The nanobody covered a surface of the DUF5318 domain-containing protein formed by strands rich in aromatic and aliphatic side chains, bordered by a helix and several acidic residues. All structures and binding effects described here were computed, and none was tested by experiment.

Target sequence: MRSERQIVDYALQRRSLLAAVRAGRVRVAQVCDADPYLLRAAKFHGRATDVACPVCRKEQLTHVSWVFGEKLGSVSGSARTPDEITRMSGTEEEFTVHVVEVCRTCRWNHLVQSYALGRPPQPKRTRGSRPPDRRTAIE

Starting nanobody (VHH): QVQLVESGGGLVQAGGSLRLSCAASGSISSAFLMGWYRQAPGKQRELVAAIFKTGVTYYADSVKGRFTLSRDNAKNTVYLQMNSLKPEDTAVYYCNVQRDGDYWGQGTQVTVSS

The two are predicted to dock like this:
Amino acid sequence: MRSERQIVDYALQRRSLLAAVRAGRVRVAQVCDADPYLLRAAKFHGRATDVACPVCRKEQLTHVSWVFGEKLGSVSGSARTPDEITRMSGTEEEFTVHVVEVCRTCRWNHLVQSYALGRPPQPKRTRGSRPPDRRTAIE
Amino acid sequence: QVQLVESGGGLVQAGGSLRLSCAASGSISSAFLMGWYRQAPGKQRELVAAIFKTGVTYYADSVKGRFTLSRDNAKNTVYLQMNSLKPEDTAVYYCNVQRDGDYWGQGTQVTVSS
């Protein structure tokens, strides 16, 4: 069973950006700027969602995940499918996933969240240590 | 097509600092992900640090707190400030930009003597 740790949620930043777009402080072209690399990653590694694009409202968003981890070697910094990430969570030492939402129609894109997966790092020997608080996962 | 040129490598004693630059021939402002990889002799290329276009960063554990990634969109340049260098940081460092393709520089050698 997969258990996400150190979760960072970008919902407040997303809401703030969209409010700025509606107010005319940020142009649609500035936020609907997904590049061709991201669009291909969405096509080949993405997962469909039921969430409508907040800008064009004509397409449901695709989530794409990037994985990062020192022990991942050449895999670190690449987009991976949900099935690949599930397998990695069962076999790899701790790594980080960054999830991006993408509209393939209007090119809206934004970070959704990031979190850690894989085997937790072995704690250093420290007596009386408290468990890590959630501040490192929520920023 | 984007050309990437790294500079700033060299020989430095342990504990020293270097600043790597990666100059792009085209705009990087919309590039989704940019970063630095390194490859030591006989090892696989590994990601050292990455920055999303939003400014969110990733650092490998071995470099956290010592290396800082930044970008200057006006100059189309990505920087890696490397402090408190260790012999284990010795490698060829490559700039990577993901935009309309996956672009790589030719690499710059960093050698940290003990």
């Amino acid at each position: 069973m997969r258990s996400e740790r150190q979760i960072v949620d970008y919902a407040l930043q997303r809401r703030s950006l969209l409010a700025a777009v509606r107010a005319g402080r940020v142009r649609v072209a500035q936020v609907c700027d997904a590049d061709p690399y991201l669009l291909r990653a969405a096509k080949f590694h993405g997962r469909a969602t039921d969430v409508a694009c907040p800008v064009c409202r004509k397409e449901q968003l695709t989530h794409v995940s990037w994985v990062f981890g020192e022990k991942l070697g050449s895999v670190s910094g690449s987009a991976r499918t949900p099935d690949e990430i599930t397998r990695m969570s069962g076999t790899e030492e701790e790594f980080t996933v960054h999830v991006v939402e993408v509209c393939r129609t209007c090119r809206w894109n934004h970070l959704v969240q990031s979190y850690a997966l894989g085997r937790p790092p072995q704690p250093k020997r420290t007596r009386g240590s408290r468990p890590p608080d959630r501040r490192t996962a929520i920023e | 097509q984007v050309q990437l040129v790294e500079s700033g490598g060299g020989l430095v004693q342990a504990g020293g600092s270097l600043r790597l630059s990666c100059a792009a021939s085209g705009s990087i402002s919309s590039a989704f992900l940019m970063g630095w990889y390194r490859q030591a002799p006989g090892k696989q290329r590994e990601l050292v640090a990455a920055i999303f276009k939003t400014g969110v960063t990733y650092y490998a554990d071995s470099v956290k707190g010592r290396f800082t990634l930044s970008r200057d969109n006006a100059k189309n340049t990505v920087y890696l400030q490397m402090n408190s260098l260790k012999p284990e940081d010795t490698a060829v460092y490559y700039c990577n930009v993901q935009r309309d393709g996956d672009y790589w520089g030719q690499g710059t050698q960093v050698t940290v003597s003990s």

Residues were numbered sequentially along each chain, not by an antibody scheme. The binder's CDR1 and CDR2 loops lay over target Trp66, Phe68, His98 and Leu111, CDR3 met the helix around target Tyr37, and the framework reached target Glu70. Each variant was made from and compared with the best design so far, called the parent, and its mutations were carried forward only if predicted binding improved.

## Variant 1: R99E

R99E reversed the charge of CDR3 Arg99, which shared a backbone-to-backbone hydrogen bond with target Tyr37. The mutation was predicted to be harmless but brought no gain. Glu99 kept the bond and rested against target Asp35, suggesting that the main chain mattered more here than the charge.

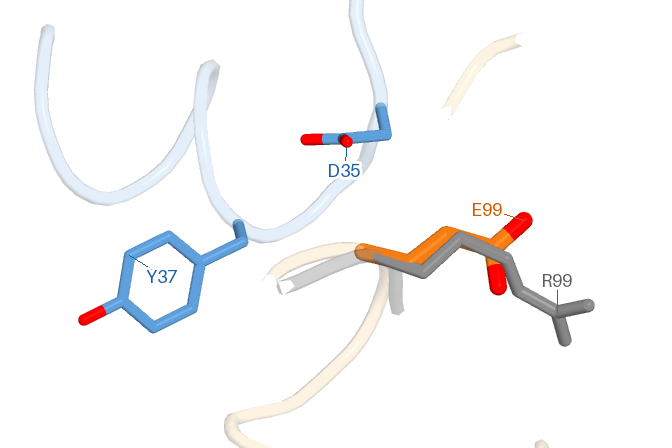
R99E is shown beside target Asp35 and Tyr37, with the old side chain gray, the new one orange and target residues blue. Throughout, dashed lines are the polar contacts of just the one model drawn; a bond that most other predictions lack is treated as absent in the text.

## Variant 2: F52S and K53P

In CDR2, F52S removed a ring lying against target Phe68 and His98, while K53P replaced a lysine that formed a salt bridge with target Asp33 and a hydrogen bond with Asn109. Computed binding went down sharply. The variant could not be placed reliably on the target, so its contacts were unknown. Loss of the ring, loss of the charge or proline's backbone constraint could each have contributed.

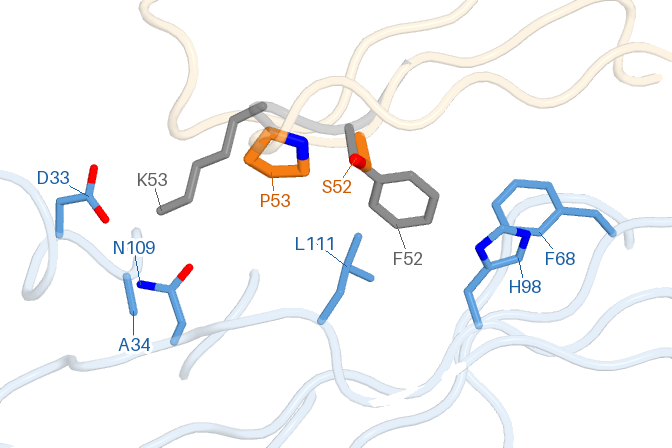
F52S and K53P are laid onto the parent's pose near target Asp33, Phe68, His98 and Asn109.

## Variant 3: K53Y

K53Y put a neutral aromatic residue in place of the lysine paired with target Asp33 and Asn109. This was predicted to weaken binding. Tyr53 still hydrogen-bonded to Asn109, but the salt bridge disappeared and nearby contacts rearranged, with binder Phe32 losing its backbone bond to target Asp35. The positive charge probably suited this acidic edge.

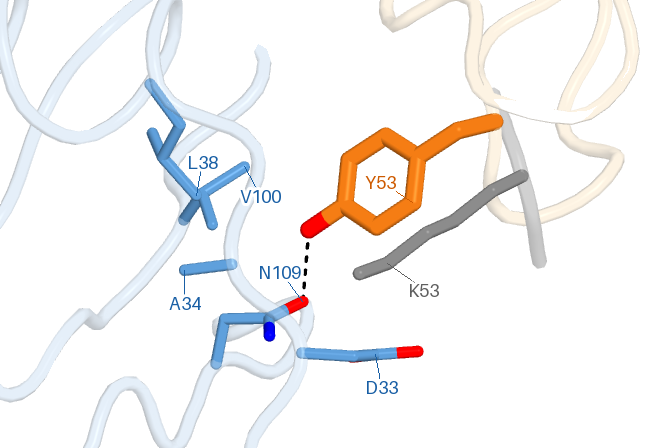
K53Y is shown with target Asp33, Leu38, Val100 and Asn109.

## Variant 4: D100G

CDR3 Asp100, which touched target Pro36 and made a backbone hydrogen bond to Arg40, lost its side chain in D100G. Computed binding stayed about level. The glycine backbone bonded to both Asp35 and Arg40 of the target, while binder Phe32 and Arg99 lost their backbone bonds. These gains and losses may have offset one another.

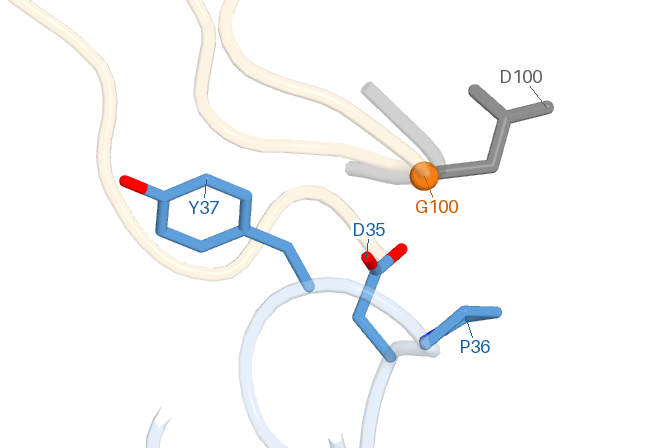
D100G is shown beside target Asp35, Pro36 and Tyr37.

## Variant 5: S30H and V56F

S30H enlarged a CDR1 serine that only grazed target Asp33 and Asp35, and V56F enlarged a CDR2 valine seated against target Tyr10 and Leu111. The pair was predicted to be severely damaging. His30 remained peripheral, whereas Phe56 kept Leu111 but exchanged Tyr10 for target His98. Excess bulk at position 56 was a plausible cause, although neither mutation was examined alone.

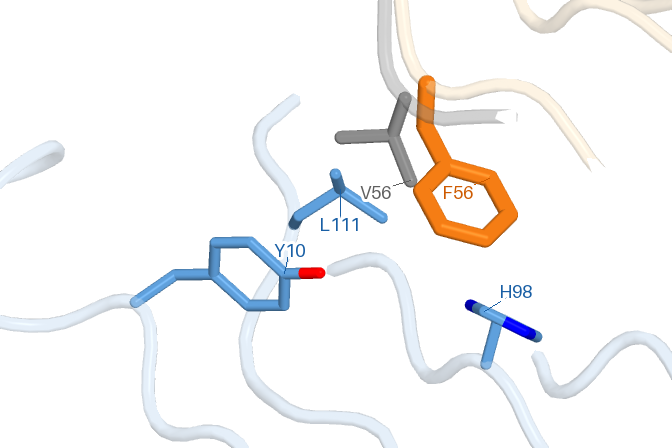
V56F is shown with target Tyr10, His98 and Leu111.

## Variant 6: F52Y

F52Y added a hydroxyl to the CDR2 ring that contacted target Phe68 and His98. The addition was expected to hurt binding. Tyr52 hydrogen-bonded to His98 and touched target Leu111 but left Phe68, and binder Tyr58 lost its bond to the backbone of target Glu70. Accommodating the hydroxyl apparently drew the ring away from a favorable hydrophobic contact.

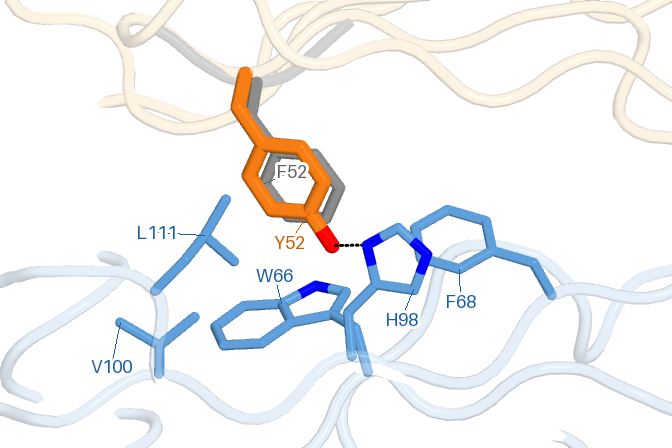
F52Y is shown among target Trp66, Phe68, His98 and Leu111.

## Variant 7: F32N

F32N placed a small polar residue in CDR1, where Phe32 had lain against target Leu38, Trp66 and Val100 and bonded through its backbone to Asp35. Computed binding went up, and this variant became the parent. Asn32 retained only the Leu38 contact in this model, so the contacts did not explain the gain. The ring may have been too bulky for the site.

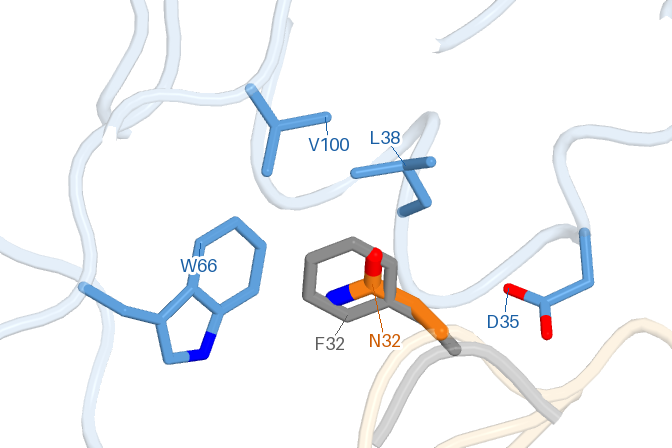
F32N is shown with target Asp35, Leu38, Trp66 and Val100.

## Variant 8: R99H

R99H shortened binder Arg99, which in the new parent touched target Asp35 as well as bonding to the Tyr37 backbone. Histidine was predicted to be tolerated, without benefit. It gave up the Asp35 contact and preserved the main-chain bond, again implying a minor role for the side chain.

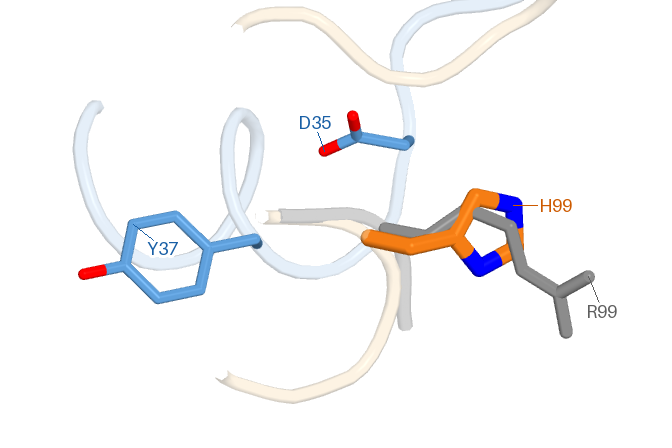
R99H is shown beside target Asp35 and Tyr37.

## Variant 9: T54S

T54S removed a methyl group from CDR2 Thr54, which rested on target Leu111. The mutation was predicted to strengthen binding and joined F32N in the parent. Ser54 only brushed Leu111, and no new contact accounted for the result. An unbranched residue may have let the loop settle more comfortably.

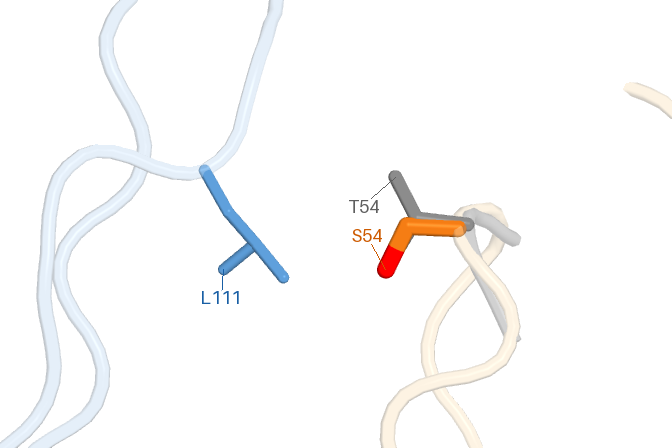
T54S is shown next to target Leu111.

## Variant 10: S30K and R99K

S30K and R99K introduced lysines at binder Ser30, now against target Asp33, and Arg99, which touched target Asp35 and bonded to the Tyr37 backbone. Together they left computed binding essentially unchanged. Lys30 contacted Asp33 without forming a salt bridge, and Lys99 kept only the backbone bond. Neither charge appeared to find a useful partner.

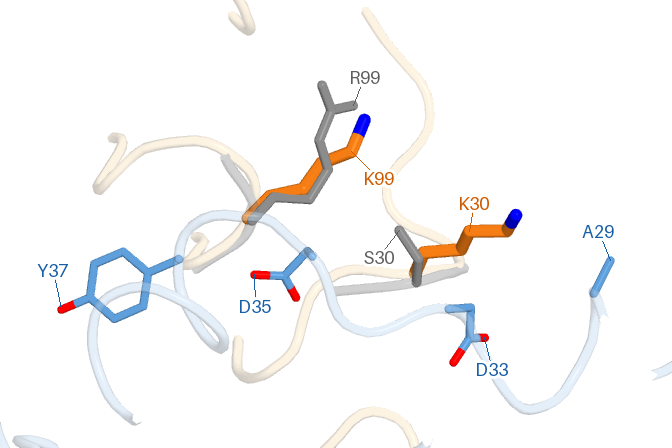
S30K and R99K are shown with target Ala29, Asp33, Asp35 and Tyr37.

## Variant 11: S30R

S30R substituted arginine for the CDR1 serine adjoining target Asp33. It was expected neither to help nor to hurt. Arg30 maintained that contact but approached target Arg107, and binder Arg99 lost touch with target Asp35. Repulsion may have canceled some attraction, though the similar result with lysine suggested that this position simply contributed little.

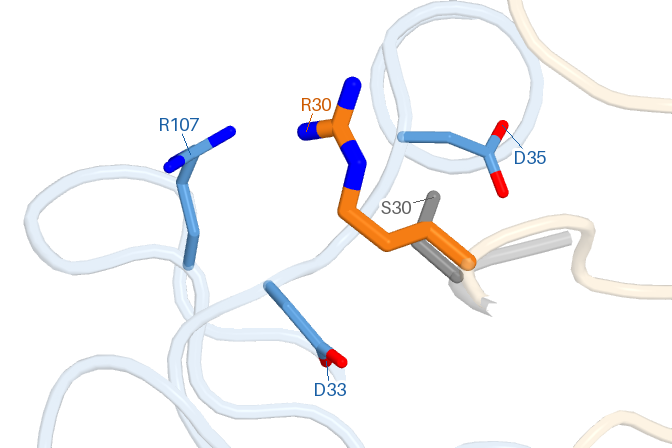
S30R is shown near target Asp33, Asp35 and Arg107.

## Variant 12: D102S

D102S removed the charge of CDR3 Asp102, which leaned on target Tyr37. The change was predicted to be neutral. Ser102 made the same contact, so the carboxylate seemed dispensable, even though binder Gln98 lost a hydrogen bond to the backbone of target Gly77 and binder Arg99 parted from target Asp35.

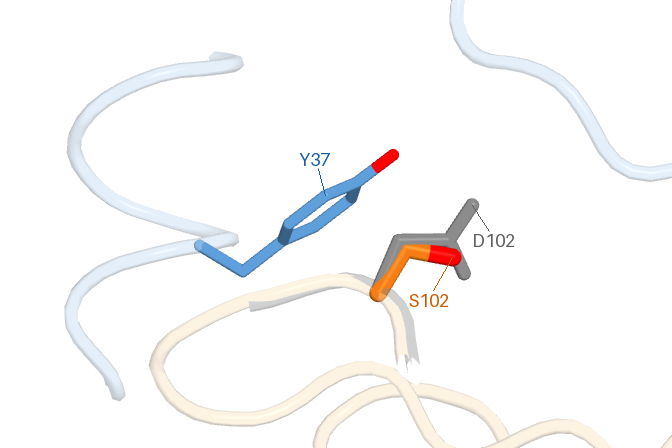
D102S is shown beside target Tyr37.

## Variant 13: Y58W and R99I

Y58W enlarged CDR2 Tyr58, which lay on target Phe68 and hydrogen-bonded to the Glu70 backbone, while R99I replaced the arginine contacting target Asp35 and Tyr37. The combination was predicted to be advantageous, and both mutations entered the parent. Trp58 gave up the Glu70 bond but covered target Phe68 and Gly69, and binder Ala50 also reached Phe68. Ile99 kept the backbone bond to Tyr37. The earlier tolerance at position 99 made tryptophan the likelier contributor, but the two effects were not separated.

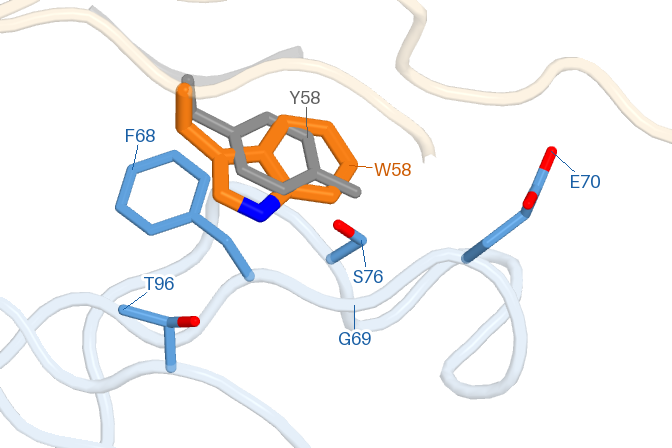
Y58W is shown with target Phe68, Gly69 and Glu70.

## Variant 14: F52D

F52D introduced a carboxylate at binder Phe52, by then nestled among target Trp66, Phe68, His98 and Leu111. It was predicted to weaken binding greatly. Asp52 found no stable contact, the nanobody shifted, and binder Asn32 and Leu33 separated from target Leu38 and Trp66, respectively. A short, charged side chain was probably unable to fill this largely nonpolar site and costly to bury there.

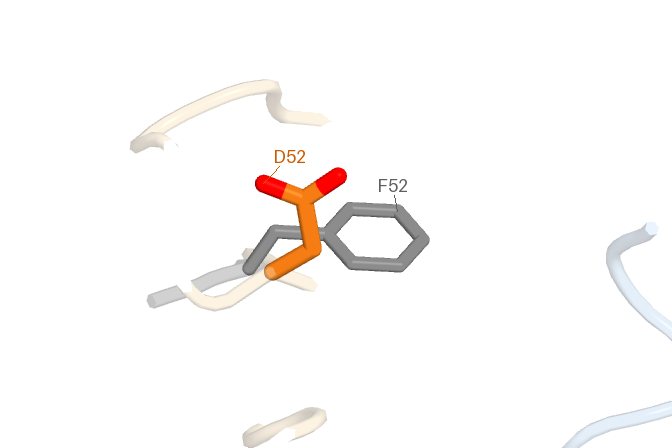
F52D is shown with the parent laid onto the variant's pose, with no target residue near enough to be drawn.

## Variant 15: N32W

N32W brought a large ring to binder Asn32, which touched target Leu38 and, in this parent, made a backbone bond to Asp35. Computed binding went down. Trp32 kept both contacts and added target Trp66, Val100 and Leu111, but binder Leu33 lost Trp66 and binder Phe52 lost Leu111. Consistent with F32N, bulk here seemed to compete with neighboring residues for the same surface.

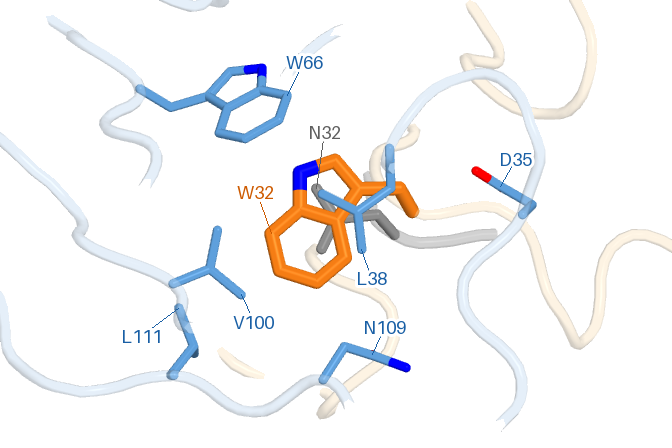
N32W is shown among target Asp35, Leu38, Trp66, Val100 and Leu111.

## Variant 16: W58F

W58F reduced the size of the CDR2 ring covering target Phe68 and Gly69. The mutation was predicted to be harmful. Phe58 touched the same residues, so no lost partner explained the decline, but the broader indole may have covered them more fully.

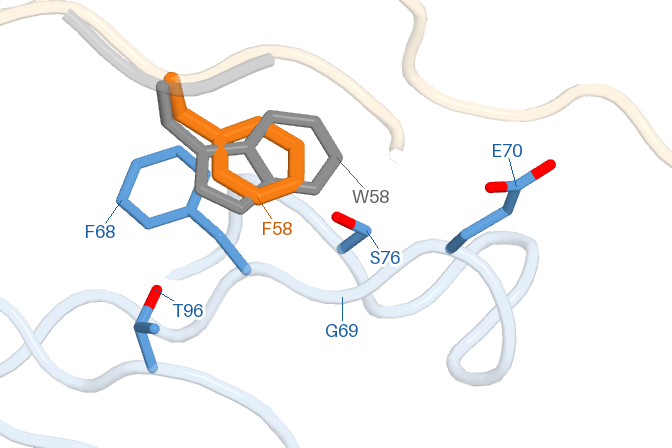
W58F is shown with target Phe68, Gly69 and Glu70.

## The resulting design and the target's preferences

Variant 13 was the best design overall, carrying F32N, T54S, Y58W and R99I. Its interface was modeled with confidence, and its predicted binding was far better than that of the starting nanobody.

Final sequence: QVQLVESGGGLVQAGGSLRLSCAASGSISSANLMGWYRQAPGKQRELVAAIFKSGVTWYADSVKGRFTLSRDNAKNTVYLQMNSLKPEDTAVYYCNVQIDGDYWGQGTQVTVSS

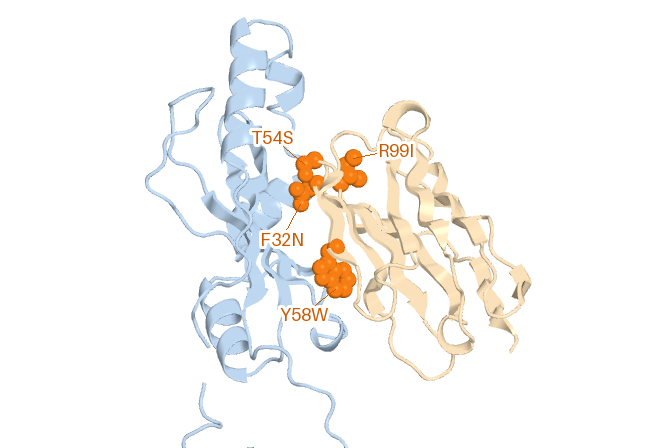
The final complex is shown with the target pale blue, the binder pale orange and the side chains changed by F32N, T54S, Y58W and R99I as orange spheres.

The predictions favored a binder that covered the patch around target Phe68 with well-fitted hydrophobic side chains: phenylalanine at position 52 and tryptophan at 58, supported by binder Leu33, Leu47 and Ala50. Beside this core, they favored lysine at 53 to pair with target Asp33, and compact residues, namely asparagine at 32, serine at 54 and probably valine at 56. CDR3 engaged the target helix largely through backbone bonds, and binder positions 99, 100 and 102 accepted the substitutions tried, as position 30 accepted basic residues. The changes to avoid, according to the models, were polar or charged groups at 52, loss of the lysine at 53, phenylalanine in place of tryptophan at 58, and bulky rings at 32 and possibly 56, even when a larger residue touched more of the target.